# Reading a nanobody interface, replacement by replacement

A proline in a loop of the target sits between a short strand and the rest of that loop, with a helix of mixed nonpolar and charged side chains close by. The target is a Eubacteriales protein containing a ribosomal protein eL8/eL30/eS12/Gadd45 domain, and the binder is a 118-residue nanobody. Every structure and binding effect described here is computed, and none has been measured.

Target sequence: MAGTVLNMIGLARRARQVESGDAAVRSAVGRNKVRLIILAEDAAERTRKAFELVAGDAGIPLISYGSKINLGRILNKPSRSVVAIIDDNFARAIVMAMEKGGGKA

Starting nanobody: QVQLVESGGGLVQPGGSLRLSCVDSRSRLGLFIPNWYRQAPGKERELVAALTPAGKTKYADSVKGRFTISRDNAKNTVYLQMRDLKPEDTAVYYCNLRSVGSDVEIPWGQGTQVTVSS

Computed backbone of the complex, before any changes:
């Protein structure tokens, strides 16, 4: 199940349905494009609090999953604390995979 | 700003039925865990029912068999069907949306009053 979540994030990246990093994700939220926010489980507390507030205000589901290193690797980027999924179908698939895997990775 | 709007409350006699609705036009309802809570005067807010994206349900023991939570993702609406209502069900009912795997939730709405009395 955890591998399924990473696989779905990777597929979303290939389909260009992912934003990552603080600034890009905030910009996408402001443009009402974000369908799911993914925070690394080892994200700094300041970052976690900031995006929990952003997600709640915008009505966007947020999950905690993986590590900064794992998220960066699947996106072919340096470590990433925060990732946004832009597409409804990928977002749904990820949420379903999270529920089946018992939540956090 | 995202707001949850509850409706469908009212005054009903014991044994009666009501269906509560909760609408959020901006959310992707199917990606959240909708919950119904209630709060009677002088008491803490308590969970009544929850429904996960995969369709799993949870009910407070006091309402099992009488209340049914459901959703219509096309209408961004969650429902609470209440049957065999009792005076102890009198409360303000709130809906809330929580994320899978995190503590993030949509801010609460104003609620809808349910009153069960003769």
């Amino acid at each position: 199940m955890a591998g399924t979540v990473l696989n779905m994030i990777g597929l979303a990246r290939r389909a260009r349905q992912v934003e990552s990093g603080d600034a890009a994700v905030r910009s996408a939220v402001g443009r009402n494009k974000v369908r799911l926010i993914i925070l690394a489980e080892d994200a700094a507390e300041r970052t976690r609090k900031a995006f929990e507030l952003v997600a709640g205000d915008a009505g966007i589901p947020l999950i905690s999953y993986g590590s900064k290193i794992n998220l960066g690797r699947i996106l072919n980027k340096p470590s990433r604390s925060v990732v946004a999924i832009i597409d409804d179908n990928f977002a749904r698939a990820i949420v379903m995979a999270m529920e089946k895997g018992g939540g956090k990775a | 700003q995202v707001q949850l709007v509850e409706s469908g409350g009212g005054l009903v006699q014991p044994g009666g039925s009501l269906r509560l609705s909760c609408v959020d036009s901006r959310s992707r309802l199917g990606l959240f865990i909708p919950n119904w809570y209630r709060q009677a005067p002088g008491k803490e807010r308590e969970l009544v029912a929850a429904l996960t994206p995969a369709g799993k349900t949870k009910y407070a023991d006091s309402v099992k068999g009488r209340f049914t939570i459901s959703r219509d993702n096309a209408k961004n609406t969650v429902y609470l069907q209440m049957r065999d209502l009792k005076p102890e069900d009198t409360a303000v009912y709130y809906c809330n949306l929580r994320s899978v795997g995190s503590d993030v939730e949509i801010p609460w709405g104003q609620g809808t009053q349910v009153t069960v009395s003769s």

Numbering runs sequentially along each chain, without an antibody scheme. In the starting model, the binder's CDR1 loop covers that proline, Pro61, its CDR2 meets the target helix around Glu99, and its CDR3 reaches from that helix to the strand at Leu62. Each step makes replacements in the current lead, the best nanobody so far.

## 1. Pro53Thr/Gly101Leu

Is Pro53Thr/Gly101Leu a gain, a loss or neutral for binding? A large predicted loss. Pro53 in CDR2 rests against the target's Val95 and Met96, while Gly101 in CDR3 grazes its Ile63, Ser64 and Lys104. The variant cannot be placed reliably and is dropped. Losing proline's rigid ring or crowding the glycine's position could each be responsible.

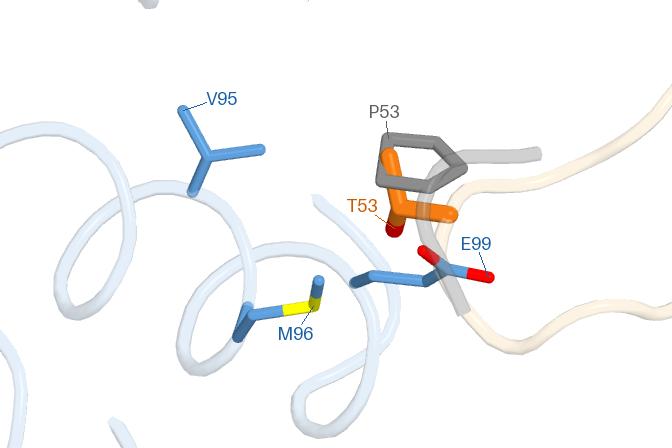
Pro53Thr laid onto the earlier pose, with the old side chain gray, the new one orange, and target Val95, Met96 and Glu99 blue. Here and below, any dashes link polar atoms that lie close in one sampled model; the discussion ignores those that don't recur across predictions.

## 2. Phe32Gly

Would Phe32Gly help or hurt the interaction? It is predicted to hurt, so the current lead stays. In CDR1, Phe32 lies across the target's Gly59, Ile60 and Pro61. Glycine removes the ring and loosens the backbone, which may be why no dependable binding arrangement emerges.

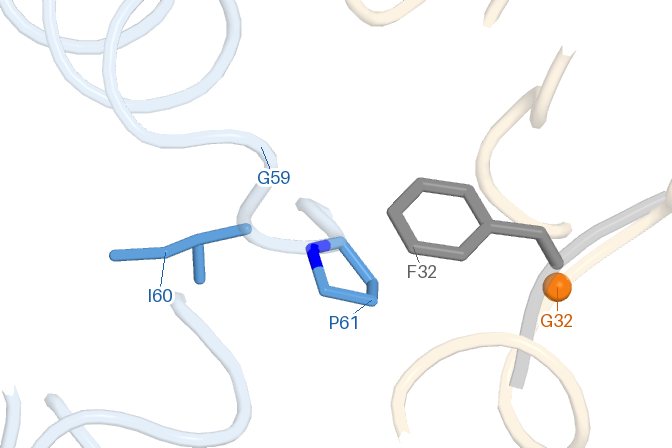
Phe32Gly beside target Gly59, Ile60 and Pro61.

## 3. Gly101Tyr

Does Gly101Tyr raise, lower or preserve binding? It sharply lowers predicted binding and is discarded. The glycine only brushes the target, yet with tyrosine the complex becomes uncertain. A lightly contacting glycine can still matter, perhaps because there is little room or because the loop needs its unusual backbone angles.

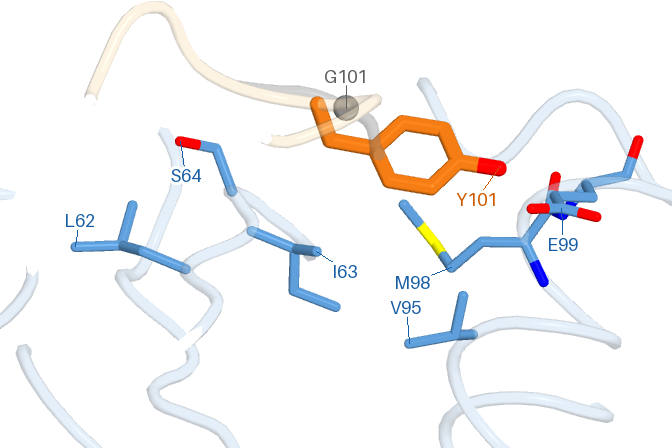
Gly101Tyr among target Leu62, Ile63, Ser64 and Met98.

## 4. Ser102Leu

Does Ser102Leu count as a gain, a loss or neutral? A large loss in modelled binding, so serine stays. This CDR3 residue touches the target's Leu62 and hydrogen-bonds to its backbone, whereas the variant has no trustworthy placement. Leucine is bulkier and lacks a hydroxyl, so it probably suits this spot beside the strand poorly.

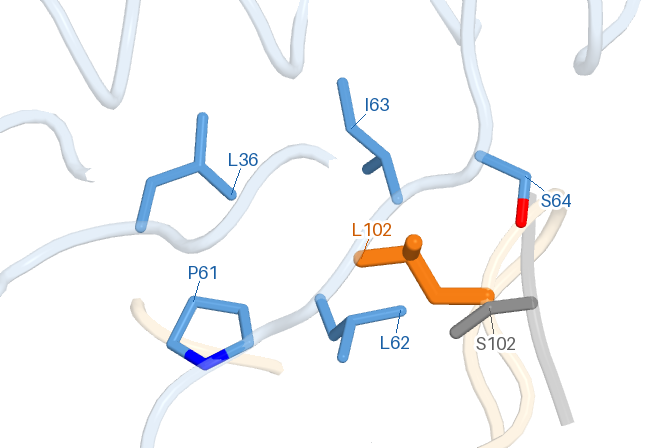
Ser102Leu laid onto the earlier pose, near target Leu62, Ile63 and Ser64.

## 5. Leu31Phe/Ser99Arg

Would Leu31Phe/Ser99Arg help or hurt? It badly hurts predicted binding, and neither replacement is kept. Leu31 in CDR1 nestles among the target's Pro61, Ala91, Arg92 and Val95, and Ser99 in CDR3 hydrogen-bonds to the backbone of target Leu62. Both newcomers are larger, so crowding at either site could explain why the variant finds no settled position.

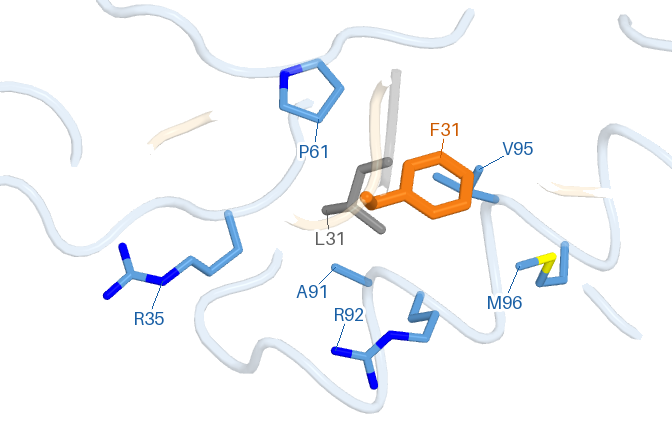
Leu31Phe laid onto the earlier pose, among target Pro61, Ala91, Arg92 and Val95.

## 6. Phe32Lys/Gly101Glu/Ser102Glu

Is binding raised, lowered or preserved by Phe32Lys/Gly101Glu/Ser102Glu? Greatly lowered in the prediction, leaving the current lead in place. Lysine replaces the ring over target Pro61, and adjacent glutamates replace small residues by the target's strand. Burying charges is costly, but with the geometry unresolved, no single replacement can be blamed.

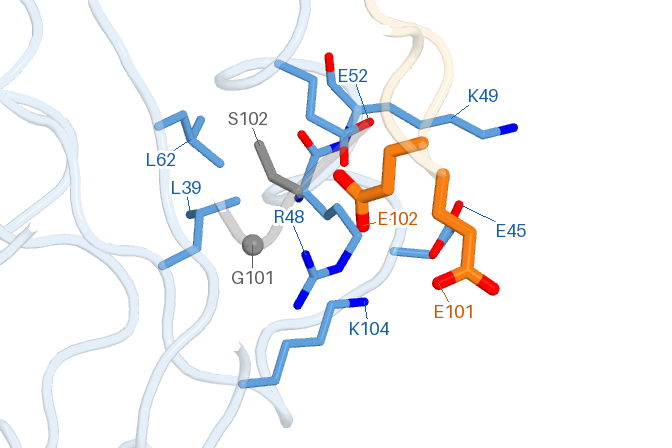
Gly101Glu/Ser102Glu laid onto the earlier pose, with target Arg48, Glu52, Leu62 and Lys104.

## 7. Val100Asp

Is Val100Asp a gain, a loss or neutral? A large computed loss, so valine remains. From CDR3, Val100 leans on the target's Val95, Met98 and Glu99, and the variant cannot be positioned with confidence. Aspartate is similar in size, which points to its charge, unwelcome against nonpolar side chains and a glutamate.

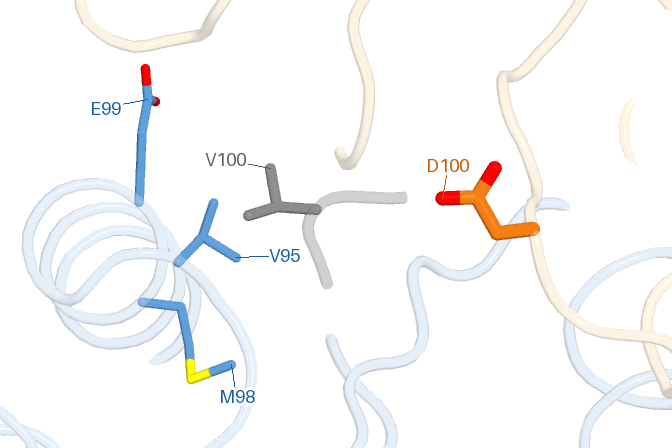
Val100Asp laid onto the earlier pose, against target Val95, Met98 and Glu99.

## 8. Ile106Ser

Would Ile106Ser help or hurt the interaction? It helps predicted binding and gives the new current lead. Ile106 in CDR3 touches the target's Gly59, while serine makes no lasting contact. Elsewhere, binder Thr52 settles against target Glu99, binder Ser102 loses its hydrogen bond and close contact with target Leu62, and binder Val104 leaves target Ala55. These mostly lost contacts do not readily explain the gain.

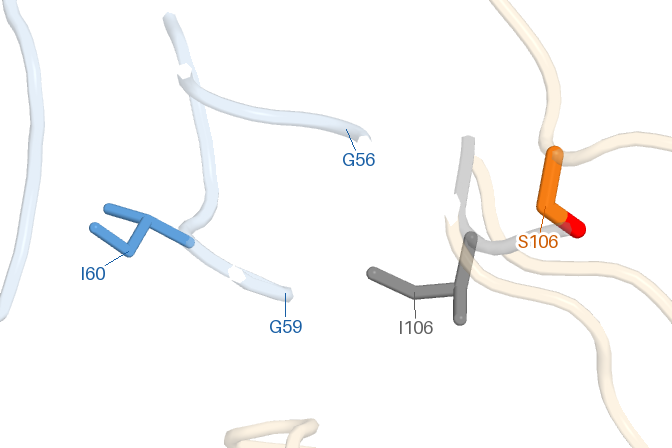
Ile106Ser near target Gly56, Gly59 and Ile60.

## 9. Ser27Thr/Phe32Met/Pro53Met

Does Ser27Thr/Phe32Met/Pro53Met raise, lower or preserve binding? It lowers expected binding steeply and is set aside. Ser27 in CDR1 only skims target Gly59, but the binder's Phe32 and Pro53 sit against the target's loop and helix. Trading their rings for flexible methionines may spoil the fit, though the variant offers no reliable structure to check.

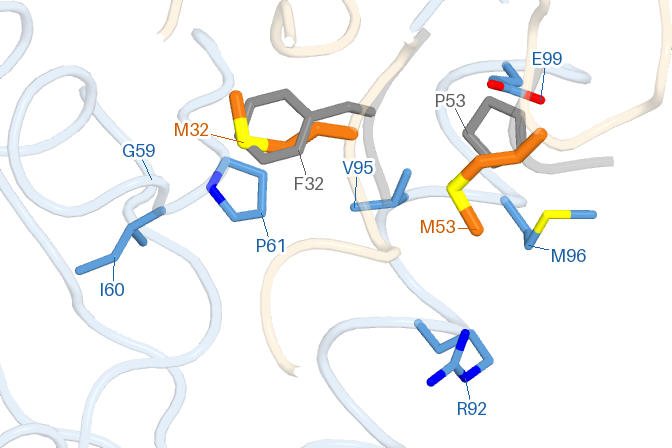
Pro53Met/Phe32Met with target Ile60, Pro61, Val95 and Met96.

## 10. Leu31Ile

Should Leu31Ile be called a gain, a loss or neutral? A large predicted loss, so leucine stays. Isoleucine has the same size and a similarly oily character, but branches nearer the backbone. That is enough to leave the complex uncertain, suggesting that the hollow between the target's Pro61, Ala91, Arg92 and Val95 selects for shape.

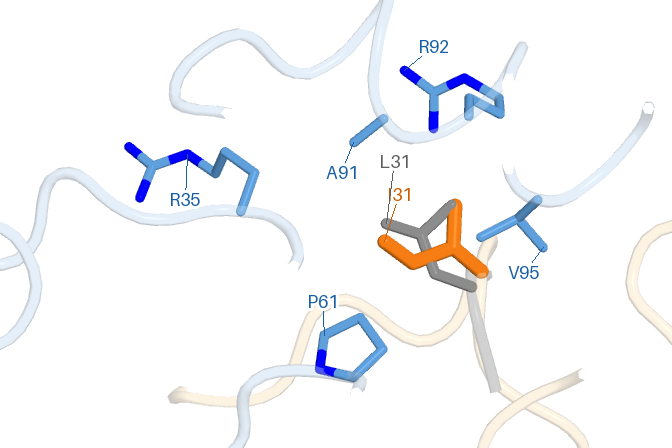
Leu31Ile among target Pro61, Ala91, Arg92 and Val95.

## 11. Leu31Tyr/Ser102Ile

Would Leu31Tyr/Ser102Ile help or hurt? It severely hurts modelled binding and is not retained. Tyrosine brings a large ring with a polar tip to leucine's place beside target Pro61, and isoleucine enlarges a residue that now only brushes target Leu62. No credible placement results. Both positions have already proved sensitive alone, so either could be responsible.

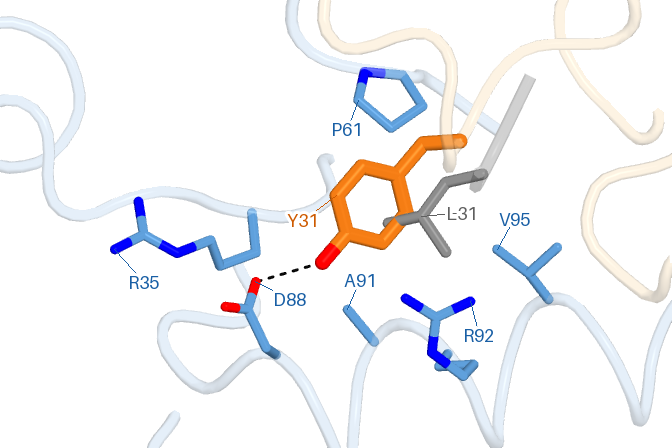
Leu31Tyr with target Pro61, Asp88, Arg92 and Val95.

## 12. Ala54Arg

Does Ala54Arg raise, lower or preserve binding? It raises predicted binding and joins the current lead. Ala54 in CDR2 hydrogen-bonds through its backbone to the target's Glu99. Arginine keeps that bond, adds another to the backbone of target Met96, and lies along Glu99 and Lys100, although binder Val100 loses touch with target Val95. The longer side chain plausibly helps by covering more of the helix.

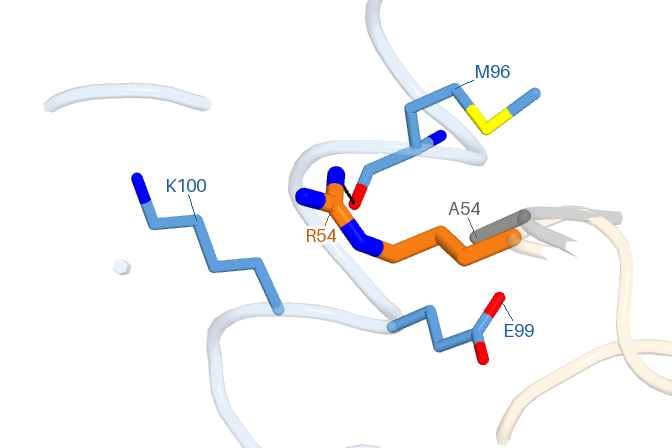
Ala54Arg beside target Met96, Glu99 and Lys100.

## 13. Arg28Met/Phe32Asn/Val100Ile

Is Arg28Met/Phe32Asn/Val100Ile a gain, a loss or neutral? About neutral in the prediction, so the current lead stands. Met28 in CDR1 keeps contact with target Arg35 without arginine's like charge. Asn32 hydrogen-bonds to the backbone of target Gly59 and still meets Pro61, while Ile100 touches the target's Val95 and Glu99 in place of Met98 and Glu99.

The whole binder also shifts. Its Arg26 and Ser27 gain backbone hydrogen bonds to target Arg35, while its Gln1 and Pro53 let go of target Asp57 and Met96, respectively. Such gains and losses may cancel.

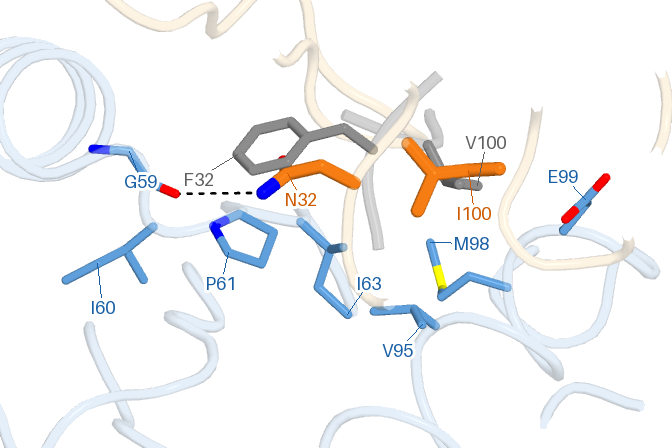
Val100Ile/Phe32Asn with target Gly59, Pro61, Val95 and Glu99.

## 14. Ser102Thr

Would Ser102Thr help or hurt? Neither, really, as computed, and serine is kept. Both residues make only glancing contact with target Leu62, though binder Gln1 loses a backbone hydrogen bond to target Asp57. Threonine remains small and polar, which may be why it is tolerated where leucine earlier was not.

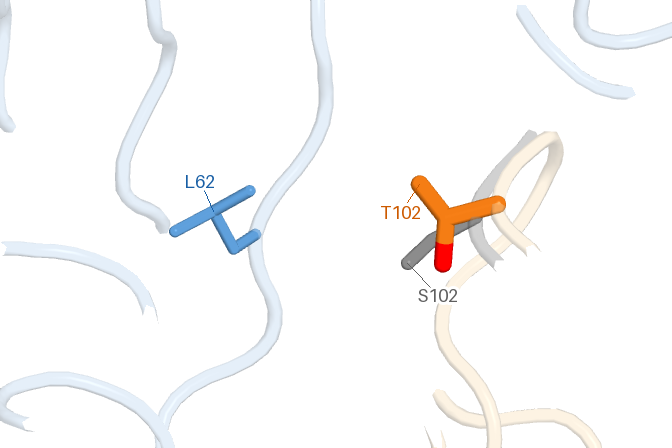
Ser102Thr beside target Leu62.

## 15. Gly30Asp/Pro34Thr/Glu105Thr

Is binding raised, lowered or preserved by Gly30Asp/Pro34Thr/Glu105Thr? Raised, by prediction, and all three enter the current lead. Gly30 in CDR1 has no regular partner, but aspartate forms a salt bridge with the target's Arg92. Binder positions 34 and 105 make no stable target contact before or after.

Meanwhile, binder Arg28 leaves target Arg35 and comes near the like-charged Arg92, and binder Gln1 loses its backbone bond to target Asp57. The salt bridge is the most visible explanation, but this step does not isolate it.

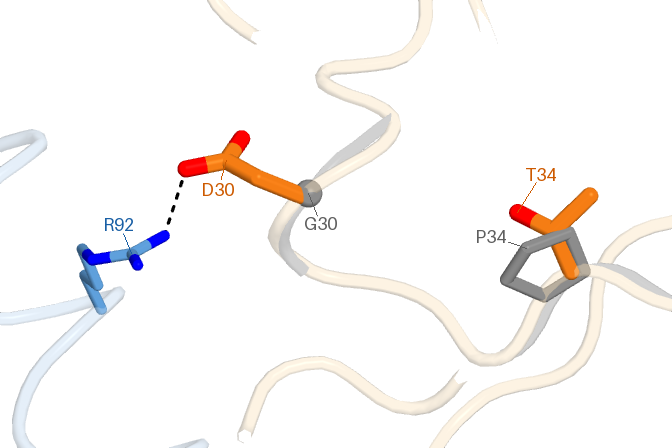
Gly30Asp/Pro34Thr with target Arg92.

## 16. Ser102Thr

In this new setting, is Ser102Thr a gain, a loss or neutral? Again about neutral for predicted binding, and again not kept. Serine now has no persistent target contact, while threonine reaches target Leu62, and binder Arg54 recovers its hydrogen bond to the backbone of target Met96. Added contacts need not make a better design.

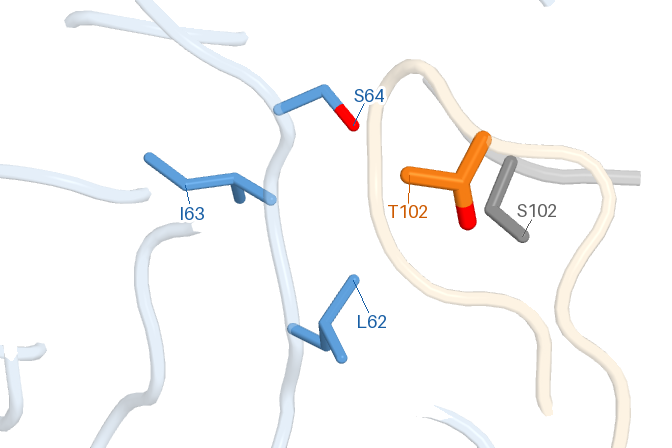
Ser102Thr near target Leu62, Ile63 and Ser64.

## 17. Arg54Asn

Would Arg54Asn help or hurt the interaction? Neither to any clear extent in the model, so arginine stays. Both touch the target's Met96, Glu99 and Lys100 and keep the backbone bond to Glu99. Asparagine adds hydrogen bonds to Glu99 and the Met96 backbone, and removes a like charge near Lys100. A positive charge therefore seems unnecessary here.

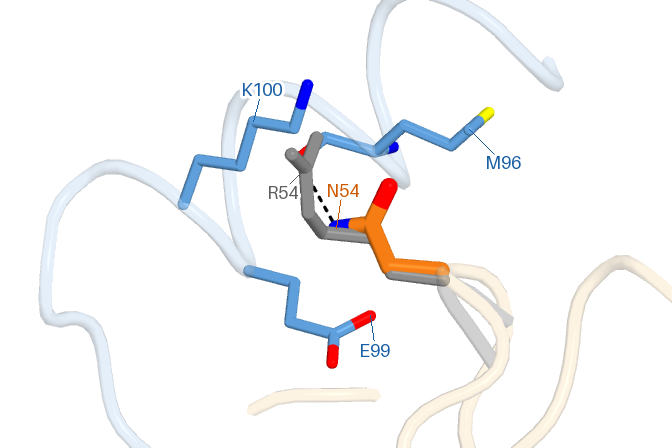
Arg54Asn beside target Met96, Glu99 and Lys100.

## 18. Asp30Glu/Ser106Thr

Does Asp30Glu/Ser106Thr raise, lower or preserve binding? It raises computed binding and becomes the current lead. Glu30 maintains the salt bridge to target Arg92, and Thr106, like serine, has no consistent target partner. Glutamate's extra reach may ease the pairing, but the unchanged contacts neither explain the gain nor show which replacement supplies it.

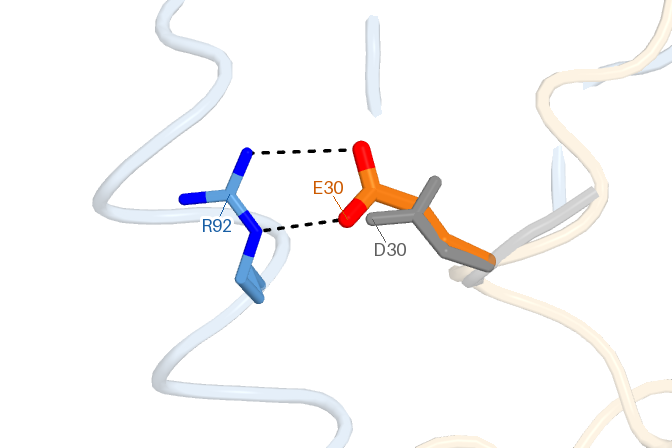
Asp30Glu beside target Arg92.

## 19. Arg28Leu/Phe32Leu/Lys56Ile

Is Arg28Leu/Phe32Leu/Lys56Ile a gain, a loss or neutral? A predicted loss, so none is adopted. Arg28 forms a salt bridge with target Asp88, whereas leucine rests on the target's Arg35, Ile60 and Pro61. Leu32 holds on to target Pro61 but gives up Ile60, and position 56 in CDR2 only grazes target Glu99 either way.

Binder Val2 also moves its backbone bond from target Gly56 to Asp57, which loses its bond to binder Arg26. The missing salt bridge and reduced cover from position 32 are plausible costs, but cannot be separated.

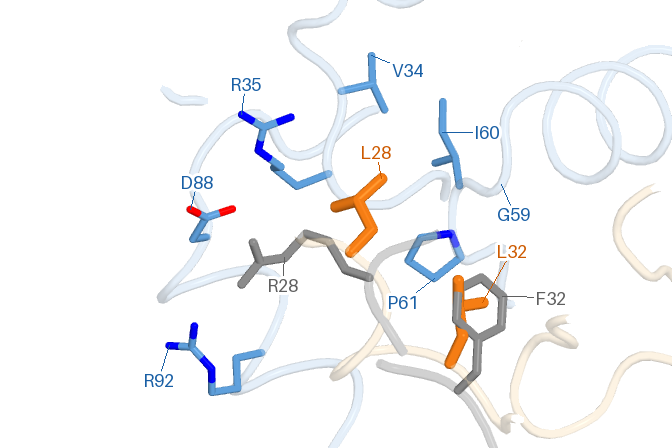
Arg28Leu/Phe32Leu with target Arg35, Ile60, Pro61 and Asp88.

## What this target wants from a binder

The best design comes from step 18 and is predicted to bind far better than the start, with a confidently modelled interface. It carries Gly30Glu/Pro34Thr/Ala54Arg/Glu105Thr/Ile106Thr.

Final nanobody: QVQLVESGGGLVQPGGSLRLSCVDSRSRLELFITNWYRQAPGKERELVAALTPRGKTKYADSVKGRFTISRDNAKNTVYLQMRDLKPEDTAVYYCNLRSVGSDVTTPWGQGTQVTVSS

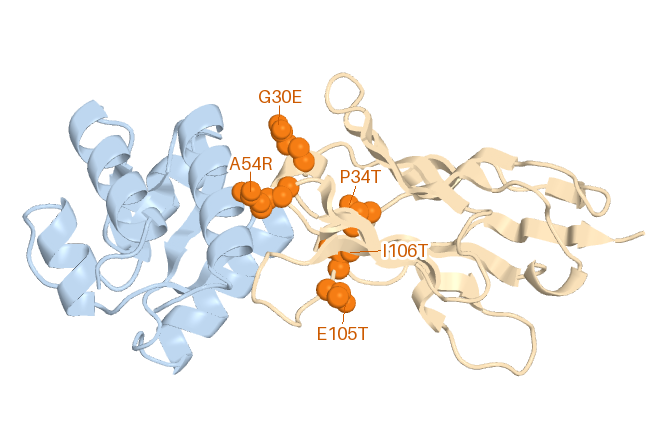
The final complex, with the target pale blue, the binder pale orange, and side chains that differ from the start as orange spheres.

The predictions favor keeping a closely fitted nonpolar core: binder Leu31 and Phe32 around target Pro61, and binder Pro53 and Val100 against the target's Val95 and Met98. Position 31 appears to need leucine's particular shape, and position 100 a nonpolar side chain. Phenylalanine is the safest choice at 32, although asparagine is tolerated alongside other replacements in a shifted pose. Pro53 is never changed alone, so its importance is less certain.

Around that core, they favor polar partners: an acidic residue at binder position 30 for target Arg92, though it always arrives with other replacements, and arginine or asparagine at 54 along the helix. The best design also retains binder Arg28, Thr52 and Ser99, paired respectively with the target's Asp88, Glu99 and Leu62 backbone. In CDR3, glycine is preferred at 101, and serine or threonine at 102 and 106.

The changes to avoid, by these predictions, are reshaping the binder's Leu31, stripping position 32 of its side chain, placing a negative charge at 100, and adding large side chains at 101 or 102.